User: The site on this target, a DUF3859 domain-containing protein, mixes exposed strands with proline-rich loops, and nonpolar side chains with charged ones. How does a binder cover such a surface without stranding polar groups away from water? I have a 68-residue minibinder to start from.

Target: MRHLALLLLLAGPAFAGAGPSFAGSSEMAGQSFSTAPMQLLERGVICQITAEGARPAPETEQGVINLVEPGRRIDVATAVVPAALGISFGIRFMLADDAPPMALRVVVTHPPMGSRAIERESWVTNAVPGAPGLSLFTFEYPYEMVEGAWTMALEAGGARLLEQHFTVVPAEAAAPVLAACAGPAPMS

Starting binder: MKEETFTLNIKGKEYEYIYDEKKKAYLNTVPGKPSLFFINEKLSDESNLELMKQVAETEQEILEEIEQ

In silico complex, binder last:
């Protein structure tokens, strides 16, 4: 009489939570990056711009974009953007010295904006080696000041070379940024 | 060596650009949808022209995506 204890029954569905990628996938989403040949120089807020003109951009909610001098510097280096009229935000970038000049698609994503609930806008710019470029979004109308997660990206030939994340918040929640835009007390 | 006028053919559609000396830019003459390409003085004329063609092609691709 032989009692056989078969120790070979491993049919349990013990598939719970063993993989290292299990908890990491949501934490990797939405991070800012840049990749060669594109370099991020700075990102943040420009308090007030002087537009050098406008051109048609039917892919945007307004159907136009404003042209700004590429040498304009970021005023406040931050990814937290006050929802305030006249505030601009975006990226200053440069192509590596050994890269060819290239056309770029600027892609901006945001929460639903306007009556058409647009979430994605794009326009064309370019990059040349050794010359800084600037891509901005400006709050010109109240409906554009959609609070939440925004991204600004640069794409060439269907490849995303740079992606910068911003958070648009109520103006009072970004009071330090607005204070920096007002500047220190004037001496004159 | 800037060209006074040039034409691109993108997917069978013809687009004409003229040079604006005051802006140092090529202007797309499509009615109602003007666009500008500012000449980069650090590039040769040949490099500026090649870049301008790439920019125009990318812009037309974007416009076609909207029309869908």
């Amino acid at each position: 009489m032989r009692h056989l204890a078969l120790l070979l029954l491993l049919a349990g569905p013990a598939f719970a939570g063993a993989g290292p990628s299990f908890a990491g996938s949501s934490e990797m989403a939405g991070q800012s990056f840049s990749t060669a040949p594109m370099q991020l120089l700075e990102r943040g807020v420009i308090c007030q711009i002087t537009a050098e003109g406008a051109r048609p951009a039917p892919e945007t909610e307004q159907g136009v974009i404003n042209l700004v001098e590429p040498g304009r510097r970021i005023d406040v280096a931050t990814a937290v953007v006050p929802a305030a009229l006249g505030i601009s935000f975006g990226i200053r970038f440069m192509l590596a010295d050994d890269a060819p000049p290239m056309a770029l698609r600027v892609v901006v994503t945001h929460p639903p904006m306007g009556s058409r609930a647009i979430e994605r806008e794009s326009w064309v710019t370019n990059a040349v080696p050794g010359a800084p470029g600037l891509s901005l979004f400006t709050f010109e109308y109240p409906y554009e000041m959609v609070e939440g997660a925004w991204t600004m990206a640069l794409e060439a030939g269907g490849a995303r070379l740079l992606e910068q994340h911003f958070t648009v918040v109520p103006a009072e929640a970004a009071a330090p940024v607005l204070a920096a835009c007002a500047g220190p007390a004037p001496m004159s | 060596m800037k060209e006074e006028t040039f034409t691109l053919n993108i997917k069978g559609k013809e687009y004409e650009y003229i040079y604006d000396e005051k802006k140092k830019a090529y202007l797309n003459t499509v009615p109602g949808k003007p666009s500008l390409f500012f000449i980069n003085e650090k590039l040769s004329d040949e490099s500026n022209l090649e870049l301008m063609k790439q920019v125009a092609e990318t812009e037309q691709e974007i416009l076609e995506e909207i029309e869908q």

Advisor: It has to match shape and polarity together. All structures and effects on binding here are computed predictions, not measurements.

User: Every edit is to the binder. The first step is M1R/A56S/T58Y. Helix residue T58 rests on target V124, while M1 and A56 make no lasting contact. Tell me plainly whether this helps or harms binding.

Advisor: It harms predicted binding badly, leaving no reliable pose. Tyrosine may be too bulky at 58, though the other edits could contribute.

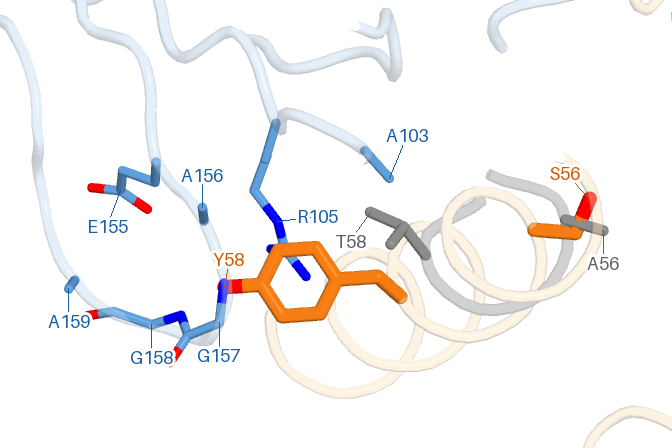
T58Y and A56S overlaid on the earlier pose near target A103 and R105, with old side chains gray, new ones orange and target residues blue. Here and below, any dashes link polar atoms that lie close in one sampled model; a bond that most other predictions lack is treated as absent in the text.

User: Next is N40G/L51W/I62V/L63V. N40 touches target V128; L51, target P101, M102 and N126; I62, target E59, R105 and W123; and L63, target P58. Would this disrupt binding?

Advisor: Yes, predicted binding is severely disrupted, with no trustworthy placement. Tryptophan might crowd its site while the shorter side chains leave gaps.

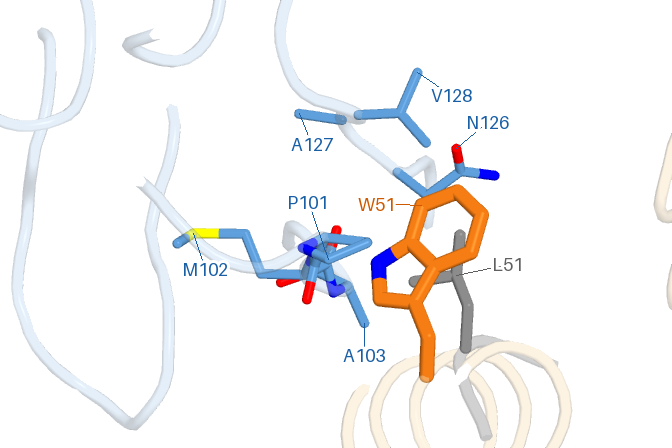
L51W overlaid on the earlier pose beside target P101, M102 and N126.

User: K33 lies against target P56, E65 forms a salt bridge with target R105, and L51 and I62 pack as before. Explain what K33L/L51Q/I62Q/E65S does.

Advisor: It greatly impairs modelled binding, and no convincing complex forms. Trading nonpolar packing for amides while removing a charge pair is plausibly too costly.

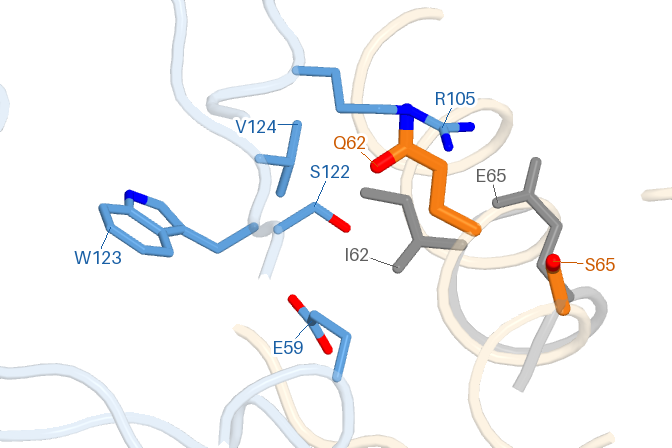
I62Q and E65S overlaid on the earlier pose near target E59, R105 and W123.

User: V55, on the helix, sits against target A103 and V124. Can you tell me whether V55T damages the interface?

Advisor: No, it is predicted to benefit binding greatly, and becomes the best design so far. T55 keeps the V124 contact and hydrogen-bonds to target N126. Threonine is shaped like valine but has a hydroxyl in place of a methyl, which seems to suit this boundary between nonpolar and polar surface. Elsewhere, binder F38 reaches target R55 and binder I62 reaches target S122, while binder N40 slips off target V128.

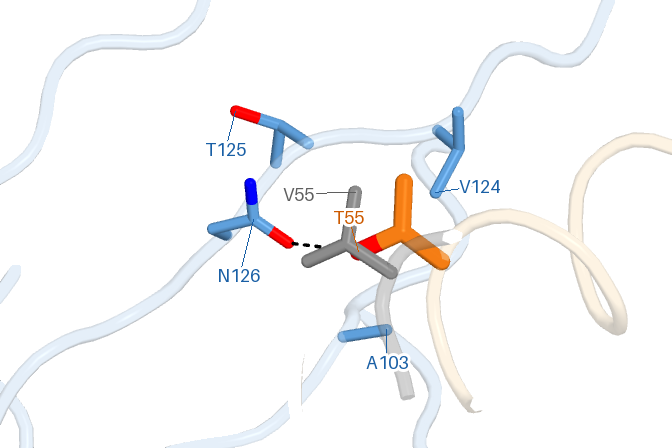
V55T beside target A103, V124 and N126.

User: Now L27I/L36G/T55I. L27 has no stable contact, L36 meets target P56, and T55 holds that hydrogen bond. Does this help or harm?

Advisor: It harms predicted binding heavily, and the pose becomes uncertain. Isoleucine cannot make the hydrogen bond, and glycine may loosen the binder's strand.

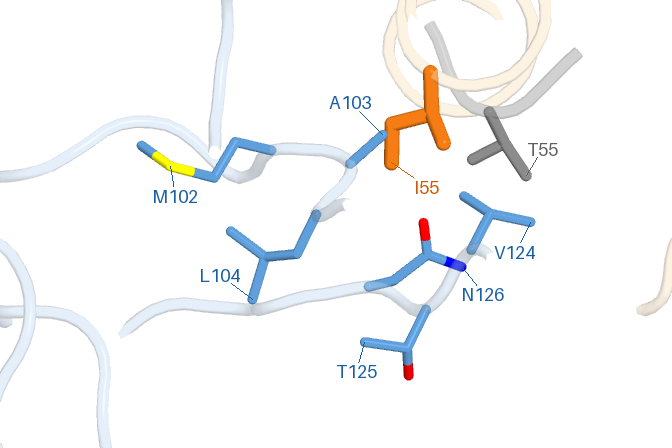
T55I overlaid on the earlier pose near target V124 and N126.

User: L36 touches target P56, T58 now touches target R105 and V124, and I66 touches target E59. Would L36M/T58I/I66K disrupt binding?

Advisor: No, it enhances predicted binding, so these edits join V55T in the best design so far. M36 stays on P56, I58 spreads across target A103, L104, R105 and V124, and K66 hydrogen-bonds to the backbone of target E59 and T60. Isoleucine probably covers the strands better, and lysine suits exposed loop carbonyls, but neither is tested alone. Binder E61 loses a salt bridge to R105.

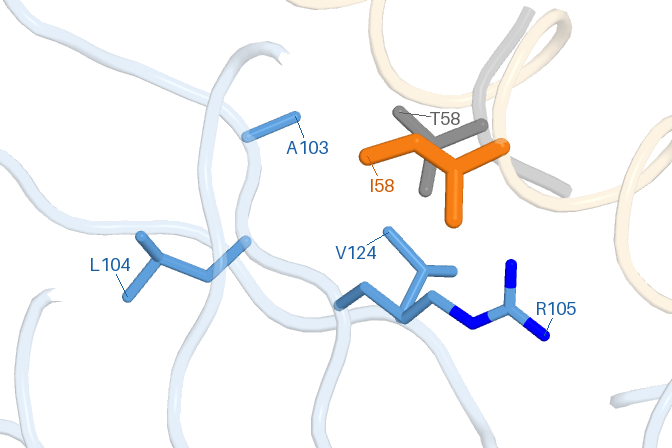
T58I against target A103, L104, R105 and V124.

User: K33 grazes target P58, N40 grazes target V128, and K42 has no regular partner. Explain what K33E/N40F/K42S does.

Advisor: It impairs predicted binding. F40 settles on target N126 and V128, S42 brushes V128, and E33 sits clear of the target. The added contacts don't explain the decline; replacing the lysines might.

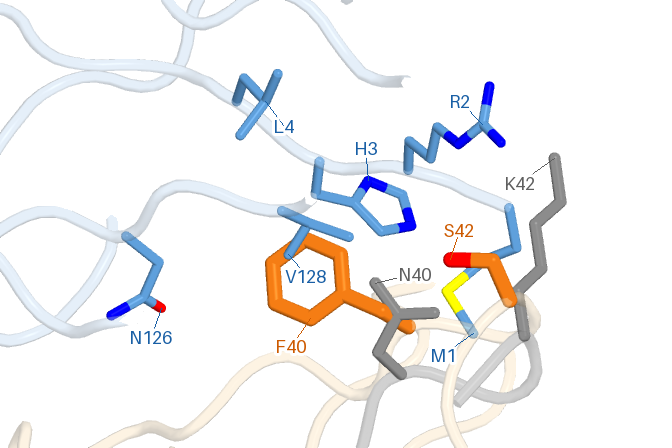
N40F and K42S with target N126, V128 and residues M1 to L4.

User: E61 only skims target R105. I62 contacts target E59, R105, S122 and W123; L63 contacts target P58 and E59; and E65 pairs with target R105 and R120. Does E61P/I62M/L63V/E65Q damage the interface?

Advisor: Yes, modelled binding suffers greatly. M62 keeps the same partners, but V63 retains only P58, Q65 loses the salt bridges, and binder K66 releases the backbone of target E59. Lost charge pairing is a likely cause, as is proline straining the helix.

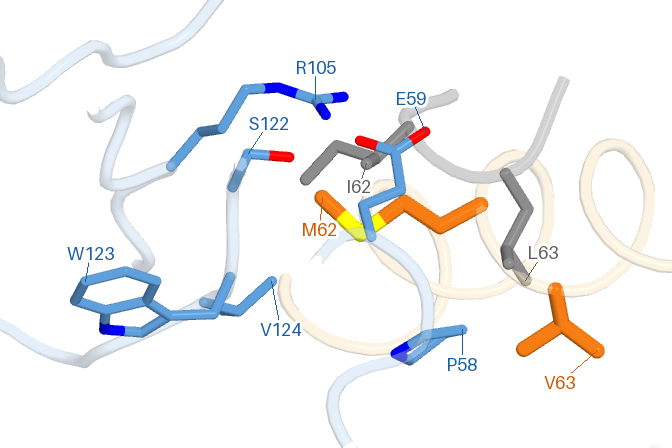
I62M and L63V near target P58, E59, R105 and W123.

User: Consider L51I/T55N/E65D/K66P. L51 rests on target P101 and M102, T55 bonds to target N126, E65 pairs with the target arginines, and K66 bonds to the target's loop backbone. Plainly, does it help or harm?

Advisor: It harms predicted binding severely, with no dependable pose. Even similar residues differ in branching and reach, which may matter here, and proline cannot supply lysine's hydrogen bonds.

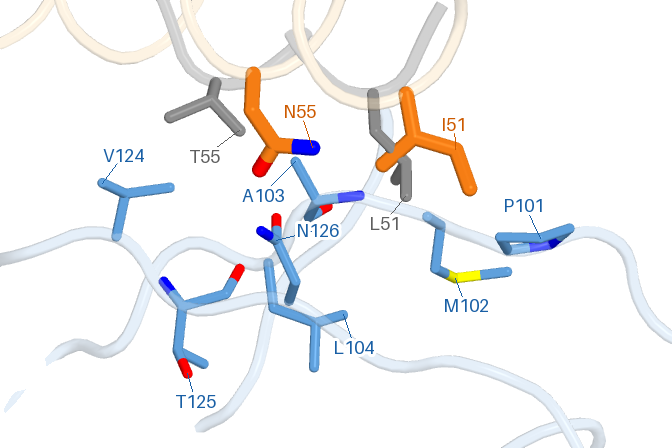
T55N and L51I overlaid on the earlier pose near target P101, V124 and N126.

User: Would N40F alone disrupt binding? The asparagine makes only glancing contact with target V128.

Advisor: No, predicted binding looks undisturbed, and the edit is not kept. The ring lies on target N126 and V128, and binder L51 gains target A103 and N126, while binder E59 leaves target V124. More contact need not mean a better design. This also points to K33E, K42S or both as the earlier problem.

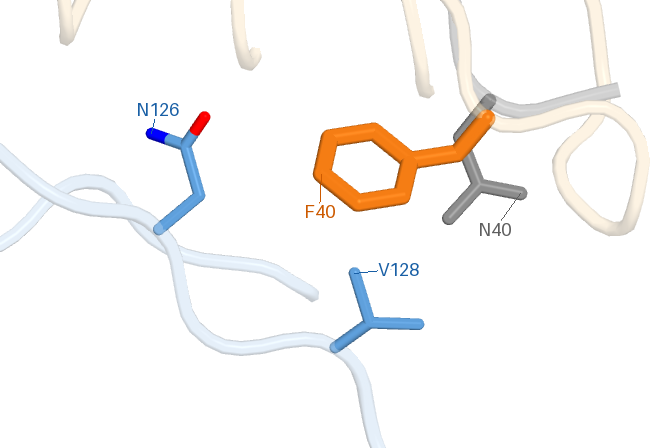
N40F beside target N126 and V128.

User: Q54 hydrogen-bonds to the backbone of target A103. Binder E59 touches target V124 and sits near the like-charged target E59, and E65 has its salt bridges. Explain what Q54I/E59L/E65A does.

Advisor: It sharply impairs computed binding, leaving the binder without a credible position. Any relief from charge repulsion is presumably outweighed by losing the hydrogen bond and salt bridges.

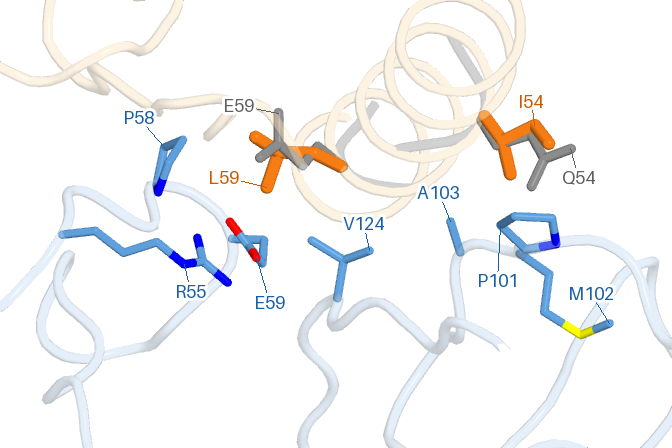
Q54I and E59L overlaid on the earlier pose near target E59, A103 and V124.

User: L51 covers target P101 and M102, Q54 bonds to target A103, and I58 spans target A103 to R105 plus V124. Could you tell me whether L51A/Q54G/I58L damages the interface?

Advisor: Yes, predicted binding suffers badly, and no clear pose emerges. Alanine and glycine probably strip away packing and hydrogen bonding, so this says little about leucine at 58.

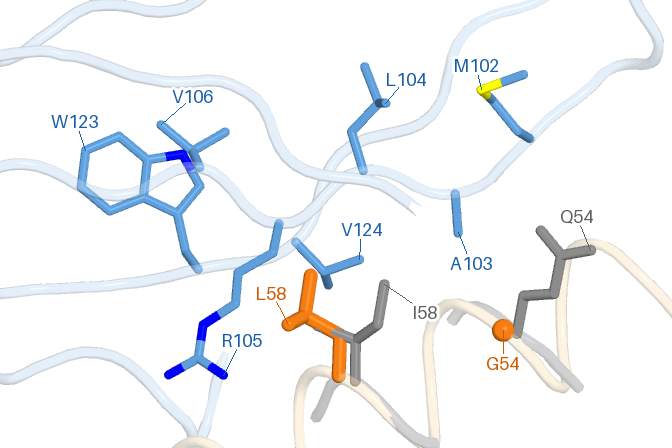
I58L and Q54G overlaid on the earlier pose near target A103, R105 and V124.

User: F37 brushes target N126, binder E59 lies by target V124 and E59, and I62 nestles among target E59, R105, S122 and W123. Does F37L/E59L/I62D help or harm?

Advisor: It harms predicted binding greatly. L37 loses touch and L59 stays on V124. D62 forms a salt bridge with R105, as does binder E61, but isoleucine's packing is gone. The new charge pairs apparently cannot replace that nonpolar fit.

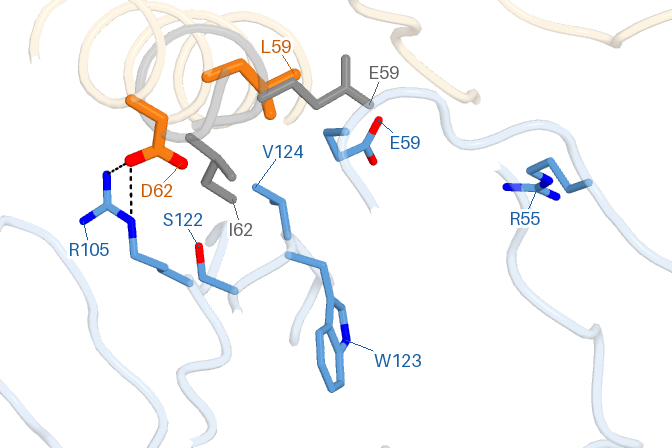
I62D and E59L near target E59, R105, S122 and W123.

User: F38 leans on target R55 and L67, L51 on target P101 and M102, and E65 pairs with target R105 and R120. Would F38L/L51M/E65R disrupt binding?

Advisor: Yes, predicted binding weakens. M51 keeps leucine's partners and adds target N126, but L38 no longer reaches the target and R65 puts a positive charge beside R120. Those last two changes look the likelier causes.

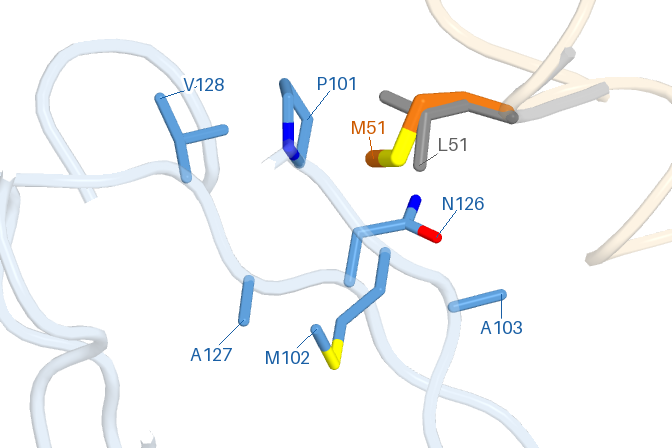
L51M beside target P101, M102 and N126.

User: Explain what I58E/E59G/L63N does. I58 covers the target's strands, binder E59 touches target V124, and L63 meets target P58 and E59.

Advisor: It drastically impairs modelled binding, with no well-defined complex. Burying glutamate on a largely nonpolar patch is probably costly, and glycine may weaken the helix.

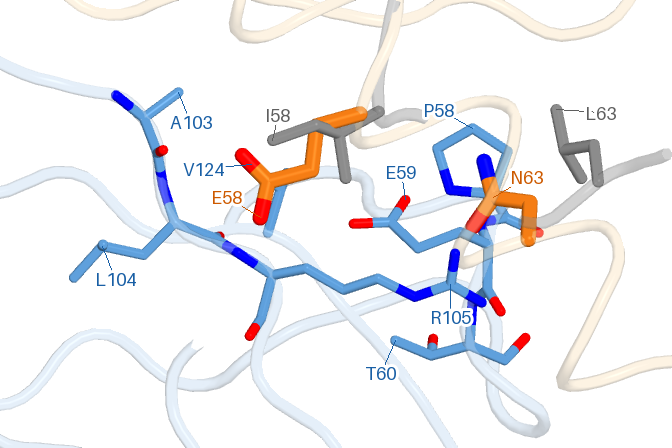
L63N and I58E overlaid on the earlier pose near target P58, R105 and V124.

User: In Y15R/V30T/N40F/M52L, only N40 starts with any contact, a faint one with target V128. Can you tell whether this damages the interface?

Advisor: No, it is predicted to benefit binding, and all four edits enter the best design so far. F40 covers target N126 and V128, binder L51 gains target A103 and N126, and binder K42 hydrogen-bonds to the backbone of target P129. N40F alone is neutral, so the other edits seem to matter. They stay clear of the target, and may act through the binder's fold.

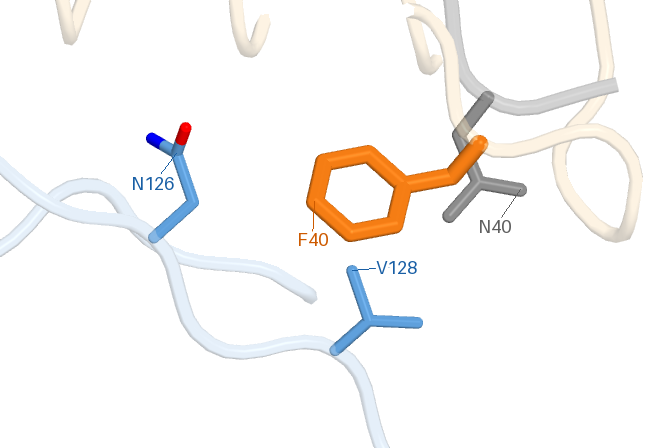
N40F next to target N126 and V128.

User: L51 now contacts target P101, M102, A103 and N126. Tell me plainly whether L51K helps or harms.

Advisor: It harms predicted binding severely; this edit alone leaves no reliable pose. Lysine likely brings a charge into a mostly nonpolar patch with nothing to balance it.

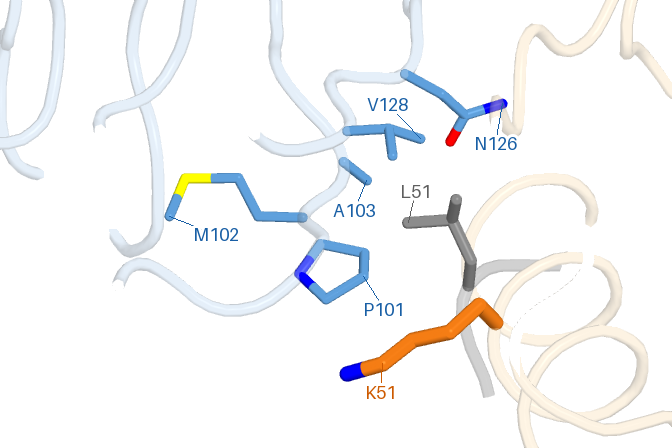
L51K overlaid on the earlier pose near target P101, M102, A103 and N126.

User: Which design is best overall?

Advisor: The one carrying Y15R/V30T/L36M/N40F/M52L/V55T/T58I/I66K, whose predicted binding is far better than the start's, with a confidently modelled interface.

Its sequence: MKEETFTLNIKGKEREYIYDEKKKAYLNTTPGKPSMFFIFEKLSDESNLELLKQTAEIEQEILEEKEQ

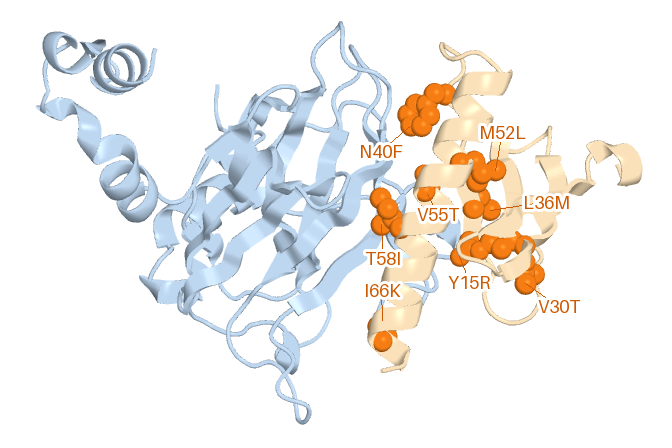
The final complex, with the target pale blue, the binder pale orange and side chains changed from the start as orange spheres.

User: What does this target want from a binder?

Advisor: The predictions favor a helix with nonpolar side chains against the target's strands: leucine at binder position 51 over target P101 to A103, isoleucine at 58 over target A103 to R105 and V124, and isoleucine at 62 by target S122 and W123. Binder L63 and F38 extend the packing to target P58 and L67, respectively.

They also favor well-placed polar groups. The clearest is binder T55, bonding to target N126. Binder Q54 and K66 meet the target's backbone, and binder E65 pairs with target R105 and R120.

They disfavor charge at binder position 51, and probably also acids at 58 or 62, a positive charge at 65, and proline or glycine in the helix. Only V55T, N40F and L51K are tested alone, so the other preferences are inferred from combined edits.